Q: The target is a DUF2490 domain-containing protein from Sunxiuqinia: MLNNILPLKLNYCKSFIIFFLCLVSFSQAEARPEQDKTEFEEFWQEFYVYHNISKKFSAEVLFNNLYGSEQGFYDWFVEGKLRYRLNSWVNFEAMYRHENYKLGDRRVVEYRPMFRTSLKKSVGKWSFRNRHKVEYRLFEVGESHVRYRTDLKIKPQLNWTSLKLNPYVTEEIFVAHQQYTRNRVYAGIEGKKGKIEPGAYLLLQSNNNTDLWAHRLIVGLVLGLEL

The starting design is an 86-residue minibinder: LFGISLDELLEILGDWVRSSKNPRLTAQIARTLAIIFLILEAEESDDDSEEAENRFYDKVEKAFKYFSENFGLPDPTAELQALRNS

Predicted structure:
């Protein structure tokens, strides 16, 4: 019904549902057949929908699914964001996340109100974005705490192909309990065609476990939609 | 898109999956890439006719079936048909 009346809008919604179906069926982690984990260990799927309400305000909903080769579908979250653009180079976001993840044999919830400030600047064809986020992590099980995150994204505006593809690098640092707890380094590509924003990245995530850093390699795929 | 057909893309992705040290995870990634490709291909054509929508769904079904038949991924046939008919 709706897709025959509003073919462009419905086609986008149906496209996002199809994108989601790609990951619905990974129901249970199995033991890996190999001992060597030299390639990807995890696959993350992200999709988001946003709307520019005005020149100053935007709203976004983001959904992320996390799959591990050992754990299967171990985590998902949804975030709502309201962005206020103070000027051309500063914005603020009030954000809330609902996250569901495996803890042993059960699934538990984290509730996460967040606030983020973003700074951006372009010099020639190079874009820079620095973000600072404070997260209040409220766990259904376990101890709640505050976490700080900051990232720096660097992107040359090459606009390859009709998809306007641009490569980027991002580094993100996580601080909790006055300790440097996690690092993320992304190398990715993202574009825009009409209202669709595709992306892909490789992510090296490093977790500090009592001054012993453990690394894992993650592939991410992203599909965004501007309403 | 990129001057390749779905059949060419599926062959490239299938070869990648078969050569991967973690074929099950790689198959999930490859299938998702194929769906992104189809969504972008449909957007590039800018054709909103009923025939174009049918071709899109036919291609999506083909992609899901390819990964089911070759790599054992679940094929959400009922869900896809329900979406197609809605």
């Amino acid at each position: 019904m709706l897709n025959n009346i509003l073919p462009l809008k419905l086609n986008y919604c149906k496209s996002f549902i199809i994108f989601f179906l790609c990951l619905v069926s990974f129901s249970q982690a199995e033991a890996r057949p190999e001992q060597d984990k030299t390639e990807f260990e995890e696959f993350w799927q992200e999709f988001y929908v946003y709307h520019n309400i005005s020149k100053k305000f935007s709203a976004e909903v983001l959904f992320n699914n996390l799959y591990g080769s050992e754990q299967g579908f171990y985590d998902w979250f949804v975030e709502g964001k309201l962005r206020y653009r103070l000027n051309s180079w500063v914005n603020f976001e009030a954000m809330y996340r609902h996250e569901n993840y495996k803890l042993g044999d059960r699934r538990v919830v984290e509730y996460r109100p967040m606030f983020r400030t973003s700074l951006k600047k372009s010099v020639g064809k190079w874009s820079f974005r620095n973000r600072h986020k404070v997260e209040y992590r409220l766990f259904e099980v376990g101890e709640s705490h505050v976490r700080y995150r900051t990232d720096l994204k660097i992107k040359p505006q090459l606009n390859w192909t009709s998809l306007k593809l641009n490569p980027y690098v991002t580094e993100e640092i996580f601080v909790a309990h006055q300790q440097y707890t996690r690092n993320r380094v992304y190398a990715g590509i993202e574009g825009k065609k009409g209202k669709i924003e595709p992306g892909a990245y490789l992510l090296l995530q490093s977790n500090n476990n009592t001054d012993l850093w453990a690394h894992r390699l993650i592939v991410g795929l992203v599909l965004g939609l501007e309403l | 898109l990129f001057g390749i057909s779905l059949d060419e893309l599926l062959e490239i992705l299938g070869d990648w999956v078969r050569s991967s040290k973690n074929p099950r995870l790689t198959a999930q990634i490859a299938r998702t890439l194929a769906i992104i490709f189809l969504i972008l291909e449909a957007e590039e054509s800018d054709d909103d006719s009923e025939e174009a929508e049918n071709r899109f769904y036919d291609k999506v079904e083909k992609a899901f079936k390819y990964f089911s038949e070759n790599f054992g991924l679940p094929d959400p046939t009922a869900e896809l048909q329900a979406l197609r008919n809605s």

Where do they meet?

A: Every structure and outcome here is a computational prediction, and none is an experimental measurement. Binder helix 2 lies against a largely hydrophobic surface, formed by the target's helical I18, F19 and C22 and its strand residues F43, I196, V219 and L221. Binder helices 3 and 4 also meet the target helix, while binder loops reach target D36, E39 and L163.

Q: Binder loop residue N22 only grazes target E34, E39, F40 and S69. What does N22F do?

A: Predicted binding is sharply reduced, and no reliable pose emerges. A large aromatic ring may be a poor fit beside this acidic target loop.

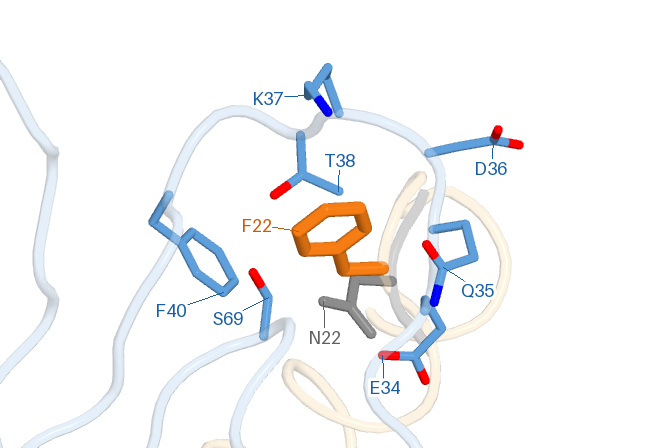
N22F, with the old side chain in gray, the new one in orange and target residues, including E34, F40 and S69, in blue. These views use one predicted model apiece and draw its polar contacts as dashes; the description keeps to bonds found in a majority of the models.

Q: Binder T32 rests on target F19, F43 and L221, E44 on target K193, and P76 on target L21. What about T32I, E44D and P76L together?

A: The calculation disfavors this variant and cannot place it with confidence. The loss cannot be assigned to any one mutation.

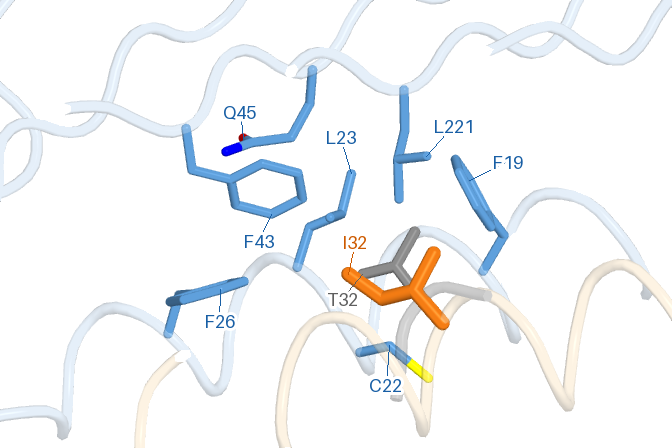
T32I, with target F19, F43, Q45 and L221.

Q: Binder D48, in a loop, has no lasting target contact. How does D48E fare?

A: Predicted binding is essentially unchanged. The longer acid just brushes target L8, probably too lightly to matter, and is not kept.

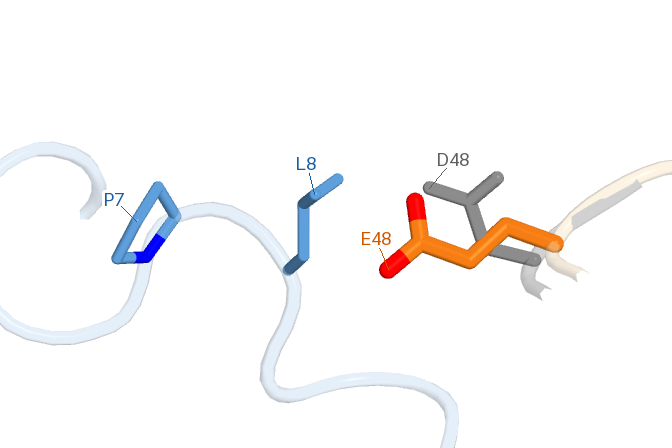
D48E, with target P7 and L8.

Q: E43, on binder helix 2, hydrogen-bonds to target Y12 and lies against Y12, K193 and I196. What happens with E43Y?

A: The variant is less likely to bind, by the model, and its placement is uncertain. Tyrosine may be too bulky here, or a poor substitute for glutamate's polar interactions.

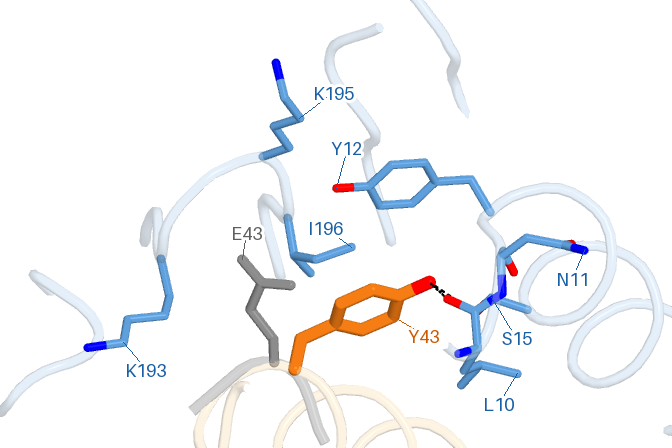
E43Y, with target Y12, K193 and I196.

Q: L83, on binder helix 4, touches target K14, I17 and I18, and its backbone hydrogen-bonds to that lysine. And L83Y?

A: It comes out about level in the calculation and is not carried forward. Tyrosine touches target K14 and I17, and binder E53 gains a salt bridge to K14, which binder Y57 also meets. Binder P76 leaves target L21, so gains and losses may cancel.

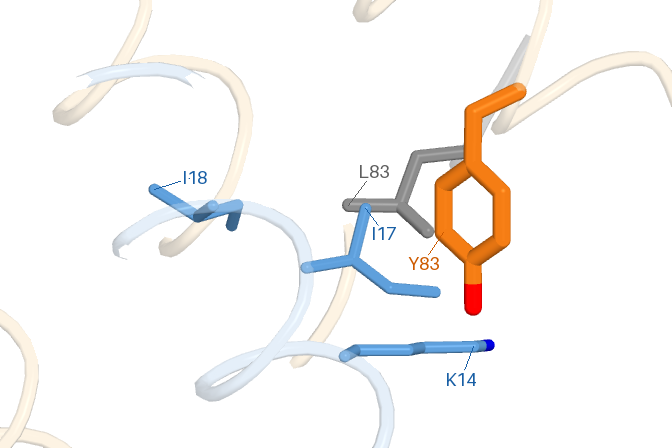
L83Y, with target K14, I17 and I18.

Q: L40, on binder helix 2, sits against target L163 and P198. What does L40I do?

A: A weaker binder is expected, with no dependable pose. Isoleucine is similarly hydrophobic but branches nearer the backbone, which suggests that shape matters here.

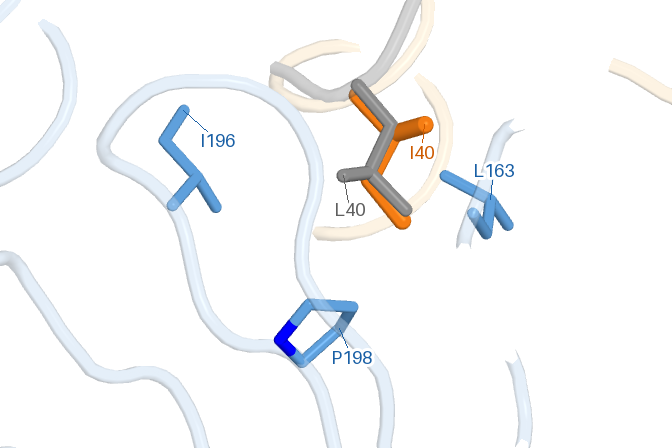
L40I, with target L163, I196 and P198.

Q: Along binder helix 2, P23 grazes target E34, I29 meets target F43 and V219, and E43 bonds to target Y12. What about P23N, I29F and E43H?

A: Predicted binding holds steady, so the starting design remains the baseline. The asparagine hydrogen-bonds to the target backbone at Q35, D36 and K37, the phenylalanine adds target L221, and the histidine bonds to target S15. Other contacts disappear, including binder I35 with target I18, perhaps offsetting these gains.

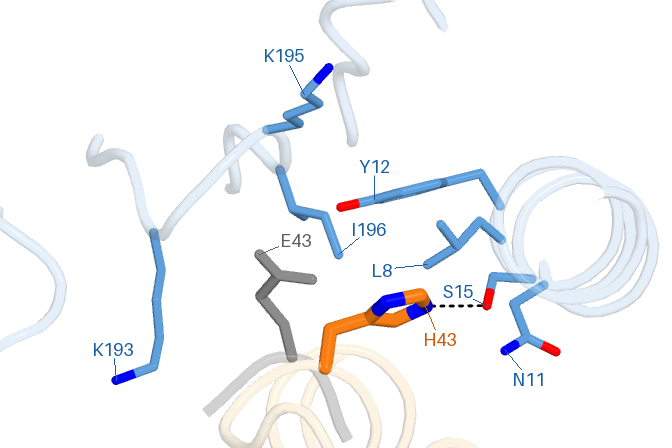
E43H, with target N11, Y12, S15 and I196.

Q: I35, midway along binder helix 2, contacts target I18 and C22. How does I35D fare?

A: The modelled interface improves, and this becomes the baseline. Aspartate lies against target F19 and C22, while binder L1 loses target L163. These contacts do not explain why a charged side chain helps.

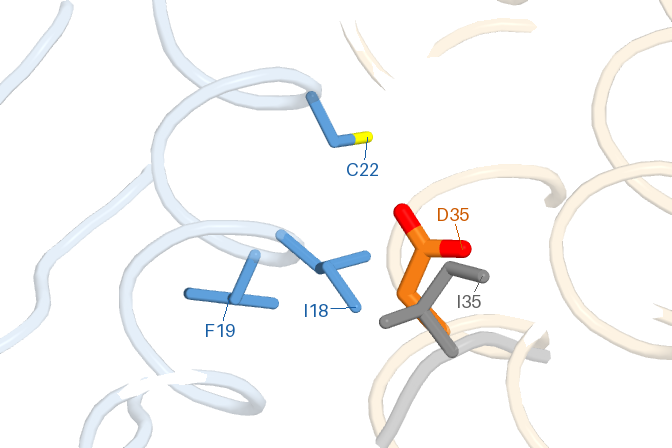
I35D, with target I18, F19 and C22.

Q: In that baseline, binder Q28 on helix 2 touches target F43. What comes of Q28M?

A: Predicted binding is greatly improved, and the mutation joins I35D in the baseline. Methionine nestles among target F26, F43 and Y67. A flexible, nonpolar chain with a polarizable sulfur probably suits these aromatic rings better than an amide does.

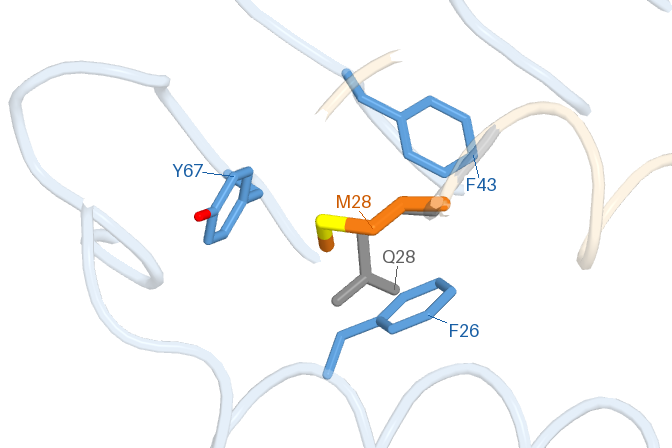
Q28M, with target F26, F43 and Y67.

Q: R31, on binder helix 2, touches target C22 and F26 and hydrogen-bonds to target S25 and the C22 backbone. Binder A78 and Q81, on helix 4, have no stable contacts. What about R31A, A78P and Q81N?

A: The calculation favors the variant, and all three are carried forward. The binder shifts, with A31 against target F19 and the helix 4 pair still out of contact. Binder R24 gains target F26, L25 gains target S69, and M28 gains target L23. Removing the long arginine may permit this new seating, though no variant isolates that mutation.

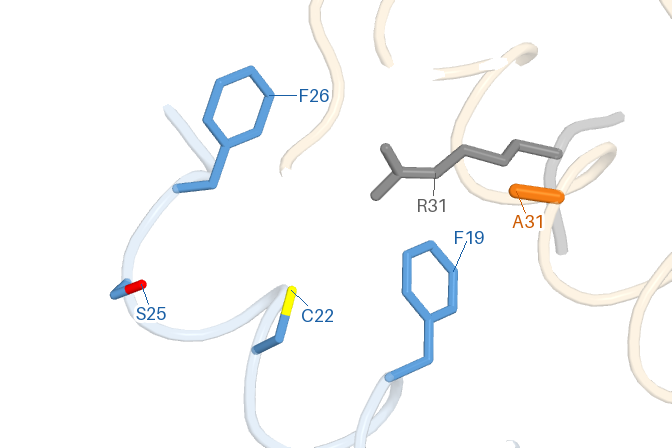
R31A, with target F19, C22, S25 and F26.

Q: Binder M28 now touches target L23, F43 and Y67, I39 touches target Y12 and I196, and V60, on helix 3, touches target S15. What do M28F, I39L and V60L do?

A: The modelled interface deteriorates badly. In an altered pose, the phenylalanine trades target L23 for F26, binder L39 moves to target L223, and binder L60 has no steady partner. The new shapes may not fit the baseline's seating, but their effects cannot be separated.

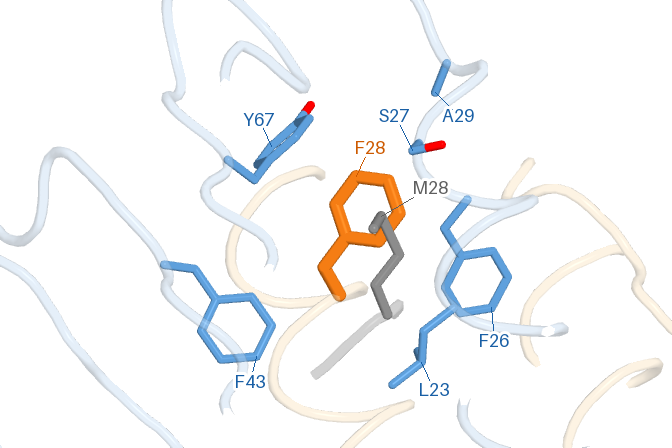
M28F, with target L23, F26, F43 and Y67.

Q: Binder R24 leans on target F26, loop residue P74 on target C22, L23 and F26, and L83 on target K14 and I18. How about R24T, P74L and L83Q?

A: This is expected to be a much weaker binder. The pose moves, leaving the threonine skimming target A29 and R32, the leucine on target S25 and the glutamine disengaged. Losing several holds on the target helix at once is a plausible cause.

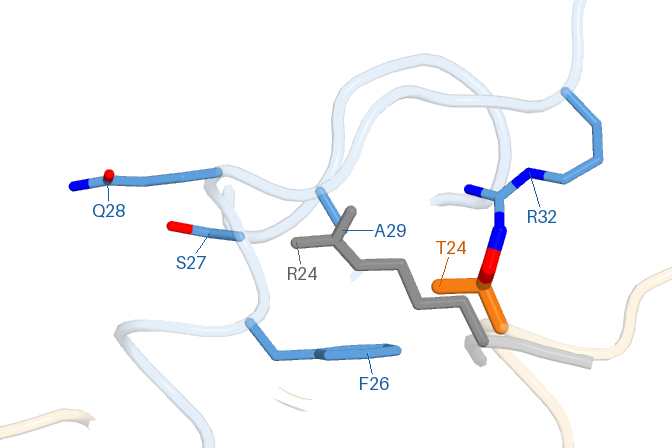
R24T, with target F26, A29 and R32.

Q: In the current baseline, binder E43 forms a salt bridge with target K9 and also touches target K193 and I196. What does E43M do?

A: Predicted binding falls steeply. Methionine contacts target Y12 and I196 but cannot form the salt bridge, and the binder repositions, bringing its R24 near the like-charged target R32. An acid between the target lysines probably helps anchor this end of helix 2.

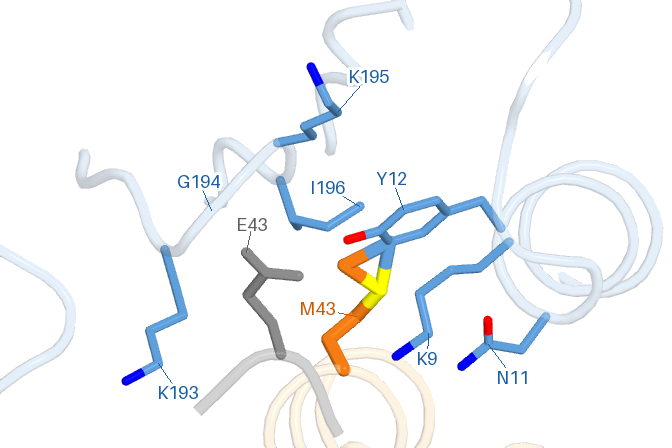
E43M, with target K9, Y12, K193 and I196.

Q: Binder I36 meets target F16, while target Y12 is touched by binder F56 on helix 3 and faintly by binder D47 in a loop. What about I36L, D47F and F56W?

A: The combination is strongly disfavored by the calculation. The leucine moves to target F19, L221 and L223, the phenylalanine to target N11, and the tryptophan to target I18. Added bulk near target Y12 might displace the binder, although any of the three could be responsible.

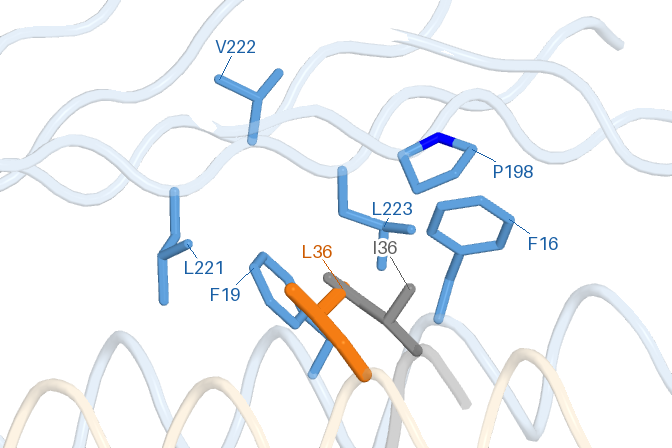
I36L, with target F16, F19, L221 and L223.

Q: Binder D35 now hydrogen-bonds to target S15 and the backbone of target F16. What happens on reverting it with D35I?

A: By the model, binding becomes far less likely. The pose changes, and isoleucine makes only glancing contact with target I18 and C22. Its side chain cannot accept hydrogen bonds, which suggests that aspartate's bonds help hold the baseline in place.

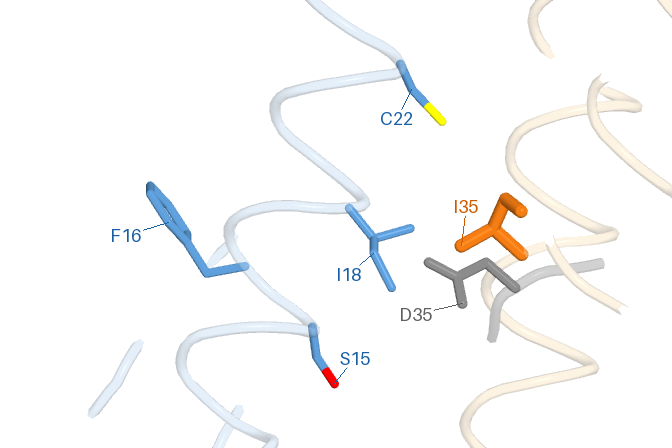
D35I, with target S15, F16, I18 and C22.

Q: F2, in the binder's N-terminal loop, rests on target L163. And F2I?

A: Predicted binding is greatly reduced. Isoleucine finds no stable contact, and the binder shifts, separating its R24, L25 and M28 from target F26, S69 and L23, respectively. The ring's longer reach may secure this edge of the interface.

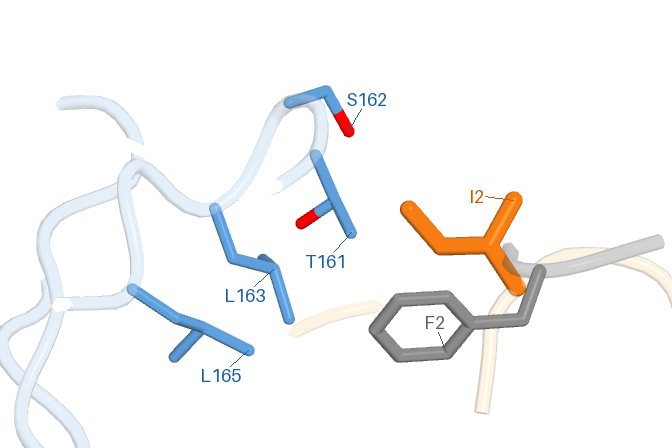
F2I, with target T161, L163 and L165.

Q: Binder L40 contacts target L163 and P198, E43 pairs with target K9, and D47 brushes target Y12. How do L40I, E43I and D47W fare together?

A: The modelled interface deteriorates severely as the pose moves. Binder I40 keeps its partners and adds target I196, I43 meets target Y12 without a salt bridge, and W47 reaches target N11 and S15. The earlier L40I and E43M variants make the first two mutations plausible causes, while the tryptophan's role is unresolved.

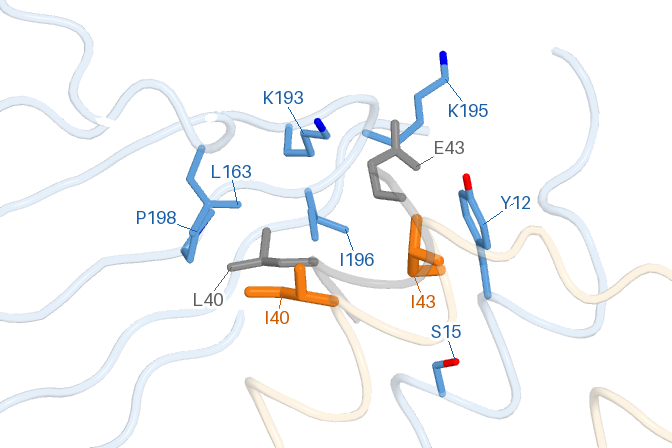
E43I and L40I, with target Y12, L163, I196 and P198.

Q: Binder F2 touches target L163, loop residue K21 forms a salt bridge with target D36 and touches E39, and binder D35 bonds to target S15 and F16. What about F2Q, K21Y and D35S?

A: A far weaker binder is expected, and no trustworthy pose is found. A nonpolar contact, a charge pair and a hydrogen-bonding acid are all altered, so each could contribute.

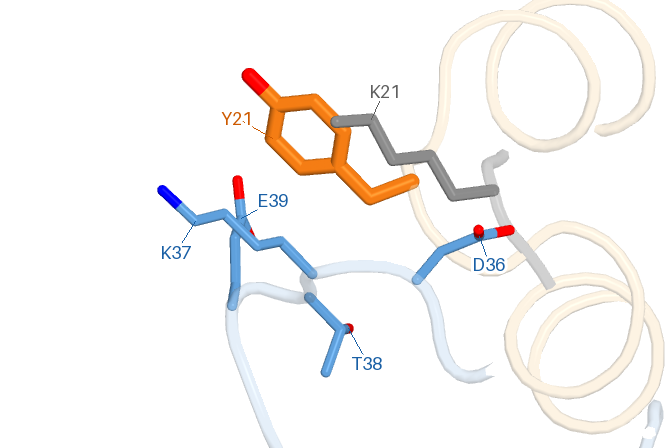
K21Y, with target D36, K37, T38 and E39.

Q: Which design is best overall?

A: The baseline carrying Q28M, R31A, I35D, A78P and Q81N. Its predicted binding is much improved over the start, and its interface is modelled with confidence. Its sequence is: LFGISLDELLEILGDWVRSSKNPRLTAMIAATLADIFLILEAEESDDDSEEAENRFYDKVEKAFKYFSENFGLPDPTPELNALRNS

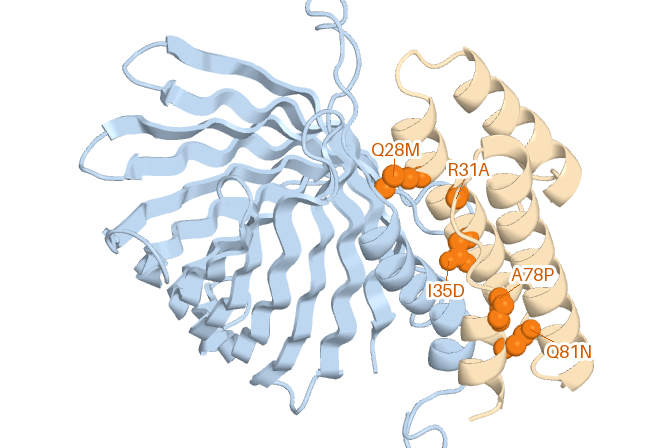
The whole final complex, with the target in pale blue, the binder in pale orange and the side chains that differ from the start as orange spheres.

Q: What does this target want from a binder?

A: The predictions favor a mostly hydrophobic helix 2 with well-placed acids. On the binder, that means flexible, nonpolar methionine at 28 against target L23, F43 and Y67, aspartate at 35 bonding to target S15 and the F16 backbone, and glutamate at 43 pairing with target K9. Binder leucine 40 and phenylalanine 2 cover target L163. A small residue at binder position 31 fits against target F19, though it is favored only as part of a group of mutations.

The predictions argue against isoleucine at binder positions 2, 35 and 40, phenylalanine at 22, and tyrosine or methionine at 43. Although the site is largely nonpolar, they favor keeping its hydrogen bonds and charge pairs over adding hydrophobic bulk.